# A nanobody against a GntR-type HTH domain: reading the interface change by change

The surface this binder covers is a patch of helix faces and the loops between them, mixing nonpolar side chains, exposed backbone and a few charges. It belongs to the HTH gntR-type domain-containing protein from Paenibacillus; domains of this family typically bind DNA. The binder is a nanobody, which meets the target mainly through its three variable loops, CDR1, CDR2 and CDR3. Both chains are numbered sequentially from the first residue shown.

Target sequence: MQLNFNSPIPIYMQMVDEVKKALARGELAPGDKIPSHKEQAQISKVNPNTVQKAYQEMEREGLTETLRGQGTFIKNDPTMLIQIRSEMAQAAVRQFIDEMQGLGMVPDEMERMLHEGLHPKGKKGGNNRDET
Starting nanobody sequence: QVKLEESGGGLVQAGRSLRLSCAASEHDFYVLRMGWFRQAPGKERESVAVIRNNGGIESYADSVKGRFTISRDNAKKTLYLQMNSLKPEDTAVYYCAALLLLGRNWTSWGQGTQVTVSS

The structures and effects described here are computed predictions, plausible but not tested by experiment.

On the target, the patch includes Met15, Glu18, Val19, Glu39, Gln40, Ile43 and Ser44 in helices, and Met1, Gln2, Gly26 to Ala29, Lys33 to Pro35 and Lys45 in loops. In the starting design, CDR1 places Phe29 on Pro35, Glu39 and Ile43, Tyr30 on Glu27 and Leu28, and Arg33 in a salt bridge with Glu27. In CDR3, Leu101 packs against Leu28 and Ile34, Leu102 lies on Met15, Glu18 and Gln40, and Arg104 reaches Phe5 and Lys45. This design is the first incumbent; each question below concerns changes to the incumbent of the moment.

1. What if two lightly placed CDR3 residues become basic or polar, as Leu99His/Thr107Lys? Predicted affinity is lower, and the starting design stays the incumbent. Leu99 only grazes the target's Gln2, and Thr107 only grazes Ile43. The model gives no trustworthy placement for the variant, so its new contacts are unknown. The small contacts at stake do not explain the loss.

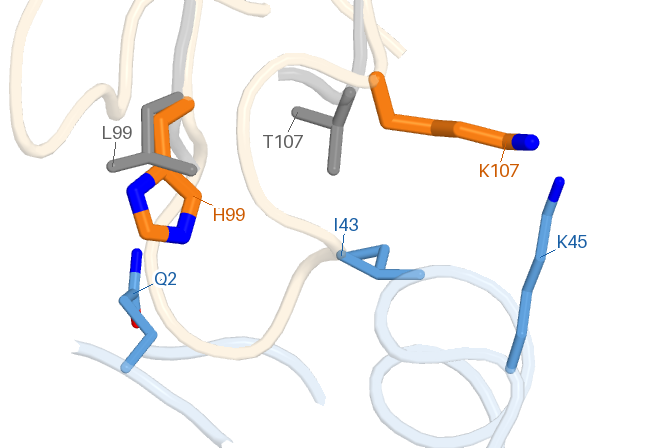
Close-up of Leu99His/Thr107Lys laid onto the earlier design's pose, with the old side chains gray, the new ones orange, and target residues Gln2, Ile43 and Lys45 blue. Here and below, any dashes link polar atoms that lie close in one sampled model; the text follows the consensus of the predictions, so the two can differ.

2. Can CDR1 and CDR3 each give up a large side chain, as Tyr30Gln/Leu100Gly? This design is expected to be a weaker binder, so the incumbent is unchanged. Tyr30 packs on the target's Glu27 and Leu28, while Leu100 packs on Ile43. No reliable pose shows what replaces these contacts. Gln has no aromatic ring and Gly has no side chain to pack, so lost packing is a likely cause, though the shares of the two changes cannot be separated.

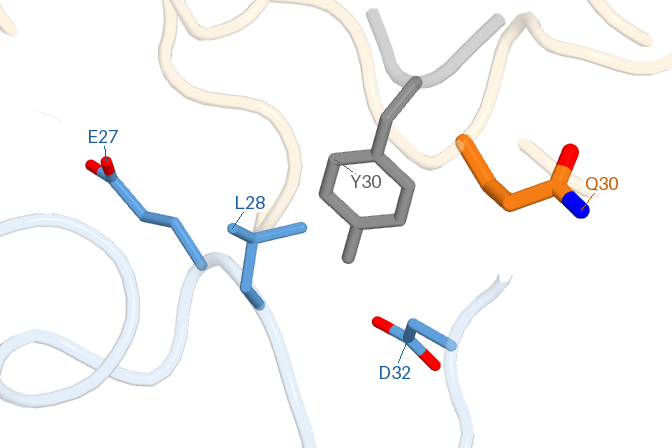
Close-up of Tyr30Gln laid onto the earlier design's pose, with target residues Glu27, Leu28 and Asp32.

3. What does Arg52Gly/Leu102Phe/Arg104Lys do, touching CDR2 once and CDR3 twice? It is inferior by the computed score, and the incumbent holds. Arg52 merely brushes the target's Glu27. Leu102 packs on Met15, Glu18 and Gln40, and its backbone bonds to Gln2 and Ser44. The Arg104 side chain hydrogen-bonds to the backbone of Lys45. The variant's own pose is too uncertain to read. Phe is larger than Leu and may fit poorly at 102, but three changes made together leave that open.

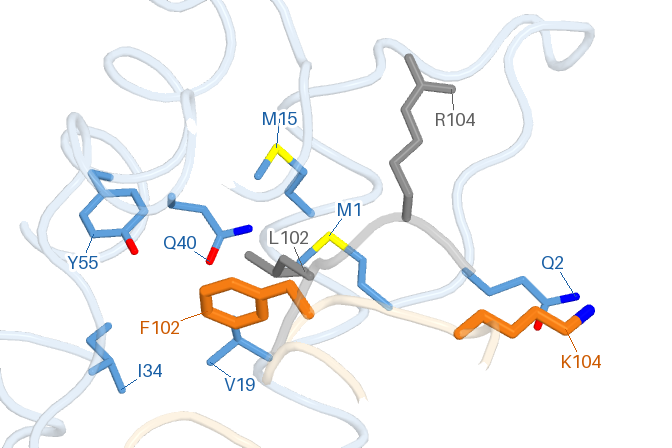
Close-up of Leu102Phe/Arg104Lys, with target residues Met1, Gln2, Met15, Val19, Ile34, Gln40 and Tyr55.

4. What happens when Leu32 in CDR1 is trimmed and Gly103 in CDR3 gains a methyl group, as Leu32Val/Gly103Ala? The pair is predicted to be strongly beneficial, and this design becomes the new incumbent. Residue 32 grazes the target's Glu27 both before and after. Gly103 has slight contact with Gln2, Ile43 and Ser44; Ala103 instead forms a backbone-to-backbone hydrogen bond with Met1. Elsewhere, the Asn54 side chain now bonds to the backbone of Arg25. These added hydrogen bonds may account for part of the gain, but the credit cannot be divided between the two changes.

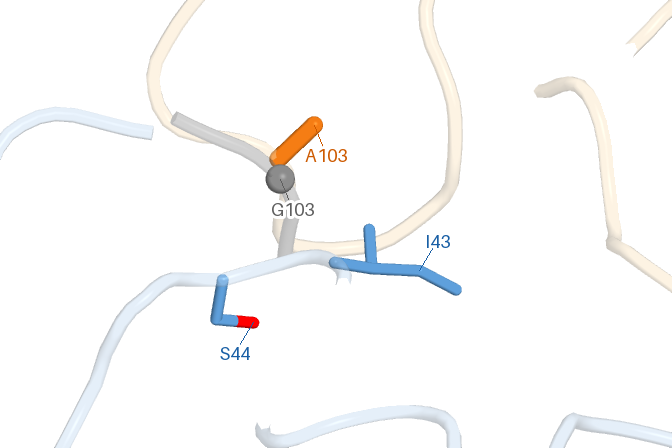
Close-up of Gly103Ala, with target residues Ile43 and Ser44.

5. Would the new Val32 tolerate a ring, and Arg104 a nonpolar replacement, as Val32His/Arg104Ile? Predicted affinity is much lower, and the incumbent remains. Val32 has only light contact with the target's Glu27, whereas the Arg104 side chain hydrogen-bonds to the backbone of Lys45, something Ile cannot do. No confident arrangement emerges for the variant. His is bulkier than Val and may crowd position 32; the pair does not show which change matters more.

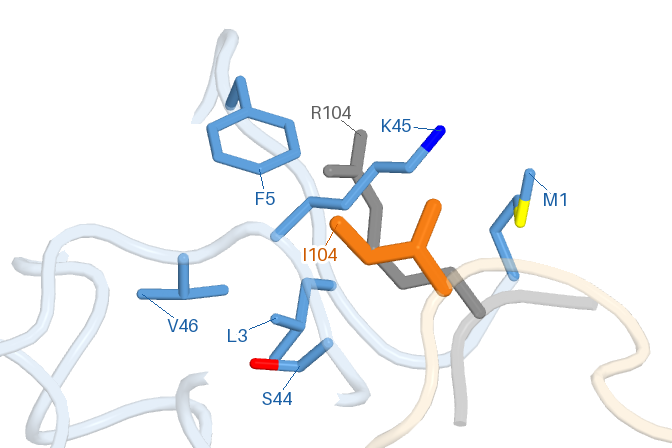
Close-up of Arg104Ile, with target residues Met1, Leu3, Phe5, Ser44, Lys45 and Val46.

6. Do near relatives serve as well in all three loops, as Tyr30Asn/Arg52Lys/Leu101Met? The combination is computed to be highly unfavorable, so nothing is carried forward. In the incumbent, Tyr30 packs on the target's Leu28 and Asp32 and hydrogen-bonds to Asp32. Arg52 forms a salt bridge with Glu27, and Leu101 packs on Leu28 and Ile34 while its backbone bonds to Gln40. The variant's contacts cannot be read with confidence. Asn lacks the ring of Tyr, which probably costs packing, but the other two changes may contribute as much.

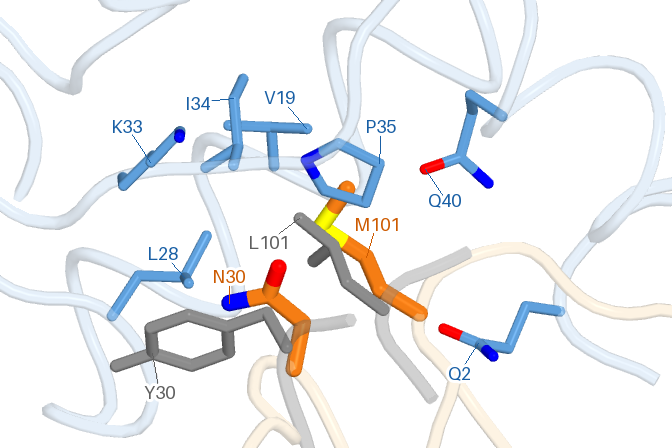
Close-up of Tyr30Asn/Leu101Met, with target residues Gln2, Val19, Leu28, Lys33, Ile34, Pro35 and Gln40.

7. If CDR3 stays nonpolar but its shape changes, as Leu101Met/Leu102Ile, is that enough? This design is expected to be a far weaker binder, and the incumbent stands. Leu101 packs on the target's Leu28 and Ile34; Leu102 packs on Met1, Glu18, Val19 and Gln40. Their backbones bond to Gln40 and Ser44, respectively. What the replacements touch is unclear. Since both remain nonpolar, side-chain shape is the likelier issue, at one position or both.

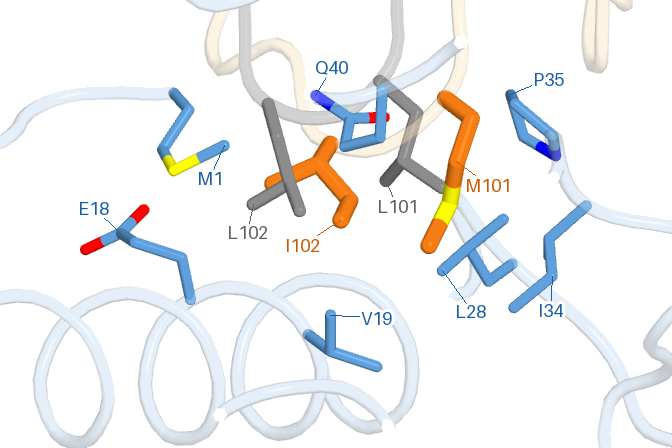
Close-up of Leu101Met/Leu102Ile, with target residues Met1, Glu18, Val19, Leu28, Ile34, Pro35 and Gln40.

8. How does the interface take two new charges, as Gly56Arg in CDR2 and Ala103Glu in CDR3? Gly56Arg/Ala103Glu is predicted to be severely deleterious, leaving the incumbent in place. Residue 56 has no steady contact with the target in either version. Ala103 gives up its backbone bond with Met1, and Glu103 packs on Ile43 instead. A charged side chain against nonpolar Ile43 is probably a poor exchange, although Arg56 could also do harm that the contacts do not show.

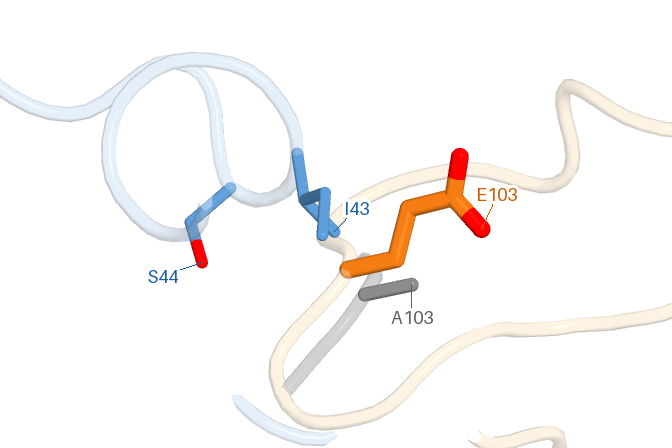
Close-up of Ala103Glu, with target residues Ile43 and Ser44.

9. What follows from Asn54His/Leu100Gln/Arg104Pro, one change in CDR2 and two in CDR3? The design is superior by the computed score and becomes the incumbent. The binder shifts on the target. Asn54 packs on Gly26 and its side chain bonds to the backbone of Arg25; His54 packs on Gly26, Leu28, Ala29 and Asp32, and hydrogen-bonds to Gly26 and Asp32. Gln100 still packs on Ile43. Arg104 loses its bond to Lys45, while Pro104 packs on Ser44 and its backbone bonds to Gln2. Val32 gains packing on Leu28, and Asn53 loses its packing on Glu27. Broader contact at residue 54 probably helps, but no single change can be credited.

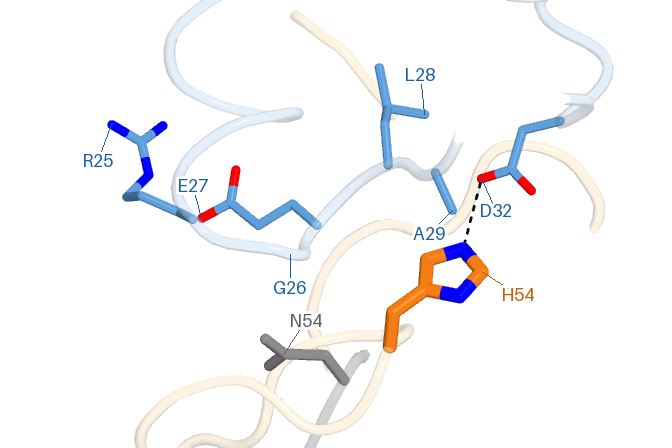
Close-up of Asn54His, with target residues Arg25, Gly26, Glu27, Leu28, Ala29 and Asp32.

10. Could a larger ring and two charges improve on this, as Tyr30Trp/His54Lys/Pro104Glu? Predicted affinity is lower, and the incumbent is kept. Tyr30 now packs on the target's Lys33, Ile34 and Pro35 and hydrogen-bonds to Glu39. Trp30 keeps the packing and adds Ile43, but loses that bond. Lys54 makes a salt bridge with Asp32 and keeps the backbone bond with Gly26, yet its packing on the loop goes. Glu104 grazes Met1, without Pro104's contacts to Gln2 and Ser44. The new salt bridge probably does not repay these combined losses.

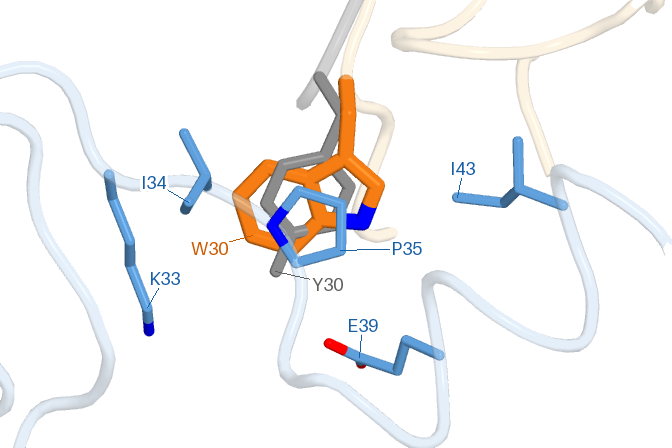
Close-up of Tyr30Trp, with target residues Lys33, Ile34, Pro35, Glu39 and Ile43.

11. Can the two central CDR3 leucines become more polar, as Leu101Lys/Leu102Tyr? They are computed to be very unfavorable together, so the incumbent does not change. Leu101 sits on the target's Leu28 and Ile34, and Leu102 on Met1, Met15, Glu18, Val19 and Gln40. The variant has no dependable pose. Placing Lys's charge against Leu28 and Ile34 is a likely cost; the share owed to Tyr102 is unknown.

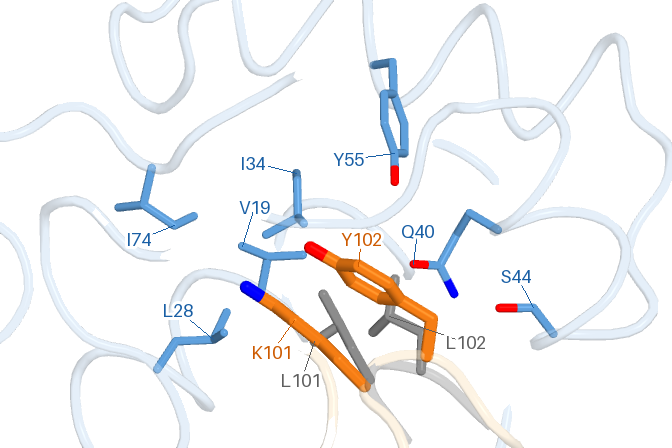
Close-up of Leu101Lys/Leu102Tyr laid onto the earlier design's pose, with target residues Val19, Leu28, Ile34, Gln40, Ser44, Tyr55 and Ile74.

12. What if CDR2 loses a charge while CDR3 takes a branched side chain, as Arg52Gln/Leu102Ile? The result is a weaker predicted binder, and the incumbent survives. Arg52 forms a salt bridge with the target's Glu27 and bonds to the backbone of Arg25; Gln52 only packs on Glu27. Ile102 keeps the backbone bond to Ser44 and packing on Met15 and Glu18, adds Leu3, and loses Met1, Val19 and Gln40. His54 also loses its backbone bond and packing at Gly26. Neutral Gln cannot replace the salt bridge, a probable part of the loss alongside the change at 102.

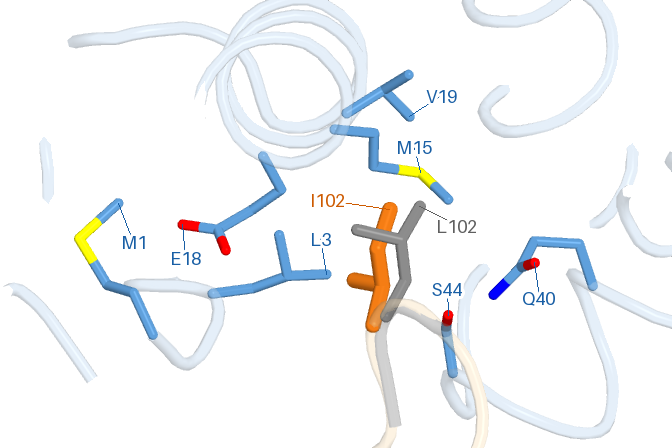
Close-up of Leu102Ile, with target residues Met1, Leu3, Met15, Glu18, Val19, Gln40 and Ser44.

13. Does a wholly nonpolar set work, as Asn53Leu/Leu101Ile/Leu102Ile? It is much inferior by the computed score; the incumbent continues. Residue 53, in CDR2, barely meets the target before or after. Ile101 keeps its backbone bond to Gln40 and packing on Leu28, but exchanges Ile34 for Met1 and Pro35. Ile102 again trades Met1, Val19 and Gln40 for Leu3, and Ala103 loses its backbone bond with Met1. The different shape of Ile may disturb the fit, though so many surviving contacts leave the size of the drop only partly explained.

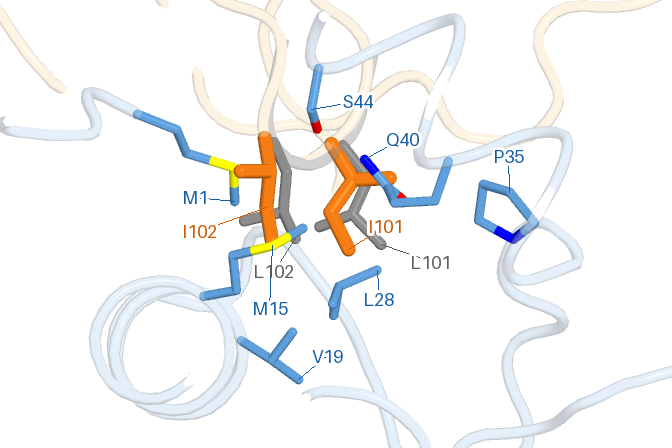
Close-up of Leu101Ile/Leu102Ile, with target residues Met1, Met15, Val19, Leu28, Pro35, Gln40 and Ser44.

14. Are a small polar residue at 32 and a return to Arg at 104 acceptable, as Val32Thr/Pro104Arg? The pair is predicted to be essentially neutral, and the incumbent is retained. Thr32 packs on the target's Glu27 and Leu28 just as Val32 does. Pro104 gives up its packing on Ser44 and its backbone bond to Gln2, while the Arg104 side chain bonds to the backbone of Ser44 and Lys45. One set of polar contacts may roughly offset the other.

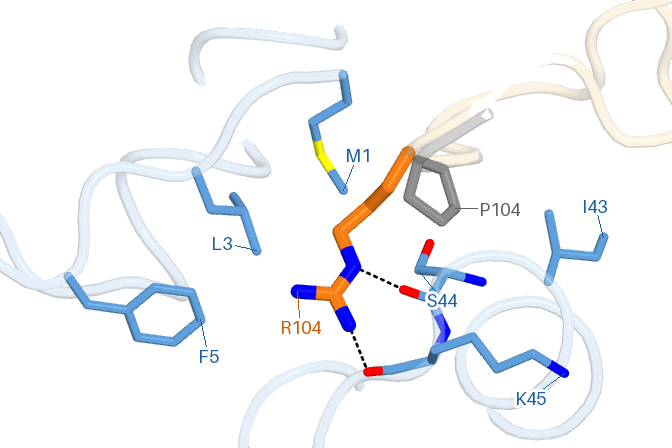
Close-up of Pro104Arg, with target residues Met1, Leu3, Phe5, Ile43, Ser44 and Lys45.

15. Can CDR2 do with a smaller residue at 54 and a charge at 57, as His54Ala/Ile57Arg? This design is expected to be a stronger binder and is the new incumbent. Ala54 loses His54's contacts with the target's Asp32, but keeps the backbone bond with Gly26 and packs on Gly26, Glu27, Leu28 and Ala29. Arg57 merely grazes Arg25, where Ile57 had no steady contact. Gly56 gains a backbone bond with Gly26, while Val32 loses its packing on Leu28. The small Ala may let CDR2 settle well on the loop; the contribution of Arg57 is unresolved.

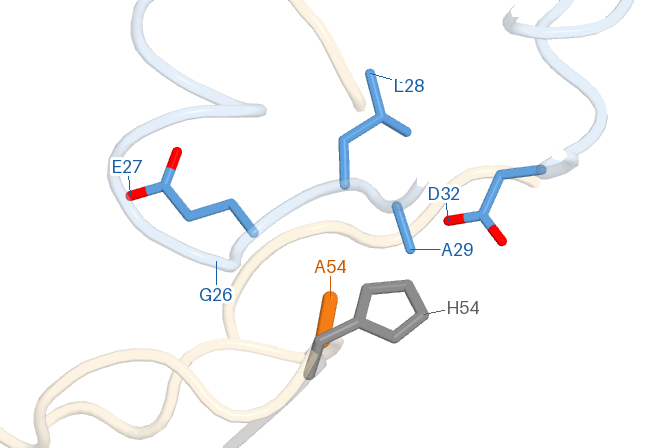
Close-up of His54Ala, with target residues Gly26, Glu27, Leu28, Ala29 and Asp32.

16. What becomes of the interface with Arg33His in CDR1 and Ala103Met in CDR3? Arg33His/Ala103Met brings a large fall in predicted affinity, so the incumbent is not replaced. Arg33 packs on the target's Glu27 and forms a salt bridge with it, despite having Arg25 nearby. Ala103 holds its backbone bond with Met1. The variant's contacts are not defined with confidence. His is often uncharged, so it is likely a weaker partner for Glu27, but bulkier Met103 may matter too.

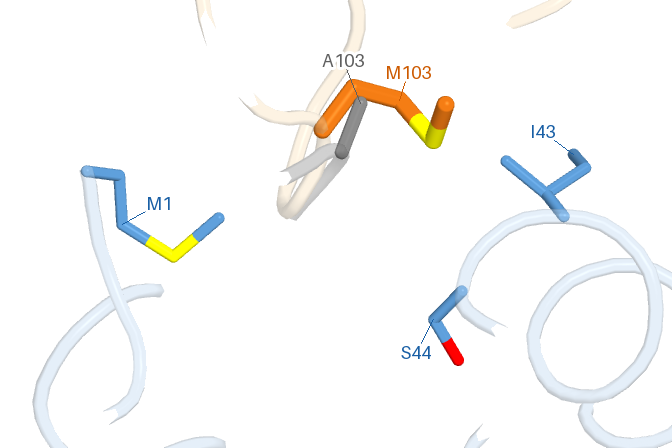
Close-up of Ala103Met, with target residues Met1, Ile43 and Ser44.

17. Can CDR2 lose its Arg if CDR3 gains a Lys, as Arg52Ala/Leu99Lys? The exchange is predicted to be strongly deleterious, and the incumbent persists. Arg52 packs on the target's Arg25 and Glu27 and forms a salt bridge with Glu27; Ala52 only packs on Glu27. Lys99 just grazes Met1. Val32 regains packing on Leu28, but Ala54 loses packing on Gly26, and the backbone bonds from Gly56 to Gly26 and Pro104 to Gln2 disappear. The missing charge at 52 is a probable contributor, not a proven sole cause.

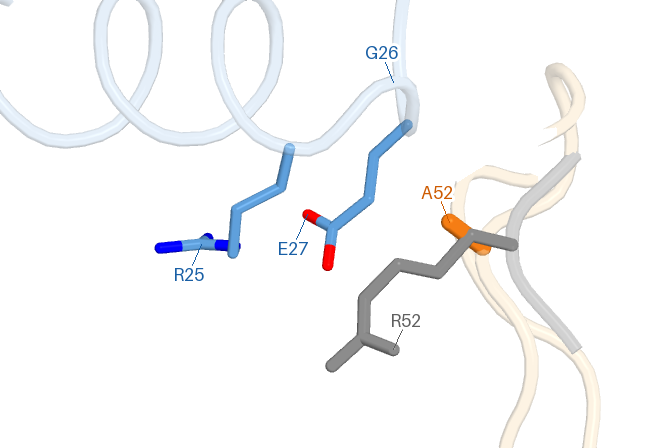
Close-up of Arg52Ala, with target residues Arg25, Gly26 and Glu27.

18. Does keeping a positive charge at 33 rescue the loss of one at 52, as Arg33Lys/Arg52Ala/Asn105Gly? No: this design is inferior by the computed score, and the incumbent stays. Lys33 preserves both packing and salt bridge with the target's Glu27. Ala52 retains only packing on Glu27, and residue 105, in CDR3, has no steady contact in either form. The backbone bonds from Gly56 to Gly26 and Pro104 to Gln2 are lost again. One salt bridge to Glu27 probably does not fully stand in for two, though the Asn105Gly change clouds the comparison.

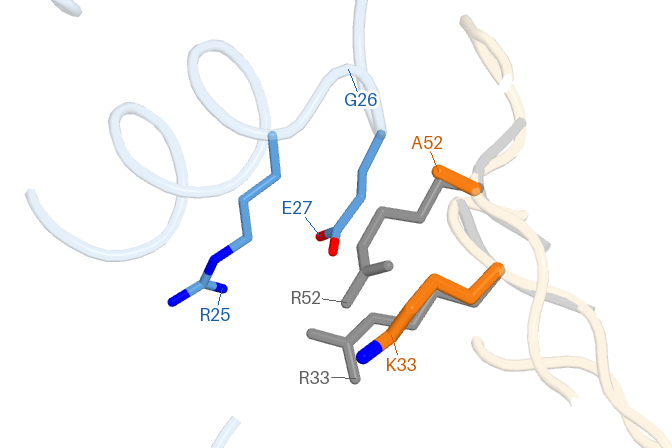
Close-up of Arg33Lys/Arg52Ala, with target residues Arg25, Gly26 and Glu27.

The best design overall is the one reached with His54Ala/Ile57Arg. It differs from the start by Leu32Val, Asn54Ala, Ile57Arg, Leu100Gln, Gly103Ala and Arg104Pro, and its predicted affinity is much higher.

Final nanobody sequence: QVKLEESGGGLVQAGRSLRLSCAASEHDFYVVRMGWFRQAPGKERESVAVIRNAGGRESYADSVKGRFTISRDNAKKTLYLQMNSLKPEDTAVYYCAALQLLAPNWTSWGQGTQVTVSS

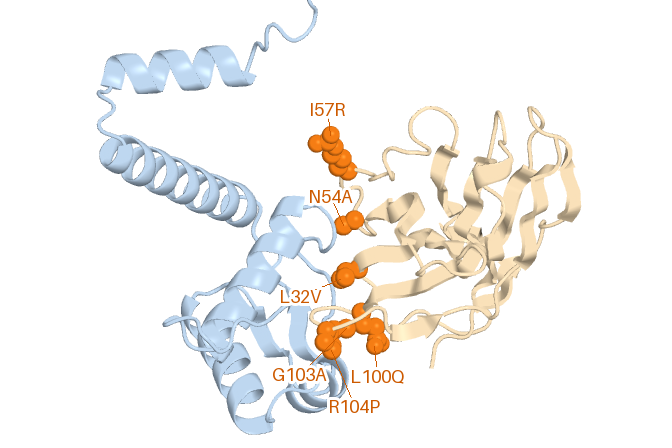
The whole final complex, with the target pale blue, the binder pale orange, and the side chains that differ from the start shown as orange spheres.

What does this target want from a binder? The predictions favor Leu at binder positions 101 and 102, against the target's Leu28 and Ile34 and the surface from Met1 to Gln40. Every replacement tried there, even a nonpolar one, belongs to a losing combination. Tyr30 is likewise favored: Gln, Asn and Trp all appear in weaker predicted designs, and Trp keeps the packing but not the bond to Glu39.

Around Glu27, the predictions favor Arg at both 33 and 52. Lys33 can keep the salt bridge, but no replacement at either position appears in an improved design. Beside Gly26, compact Ala54 suits the loop, while Lys54 loses packing. A small residue also looks best at 103, where Ala accompanies a gain and Glu and Met accompany large losses. Position 32 accepts Val or Thr, but His fares badly in combination.

Position 104 is more permissive: Pro accompanies a gain, and Arg is about neutral when paired with Thr32. Gln100 is compatible with improvement, while Gly100 appears in a weaker design. The patterns to avoid are charge against the nonpolar patch, bulk at 103, and loss of the Arg residues facing Glu27. Because every design combines changes, these are preferences to test singly, not settled rules.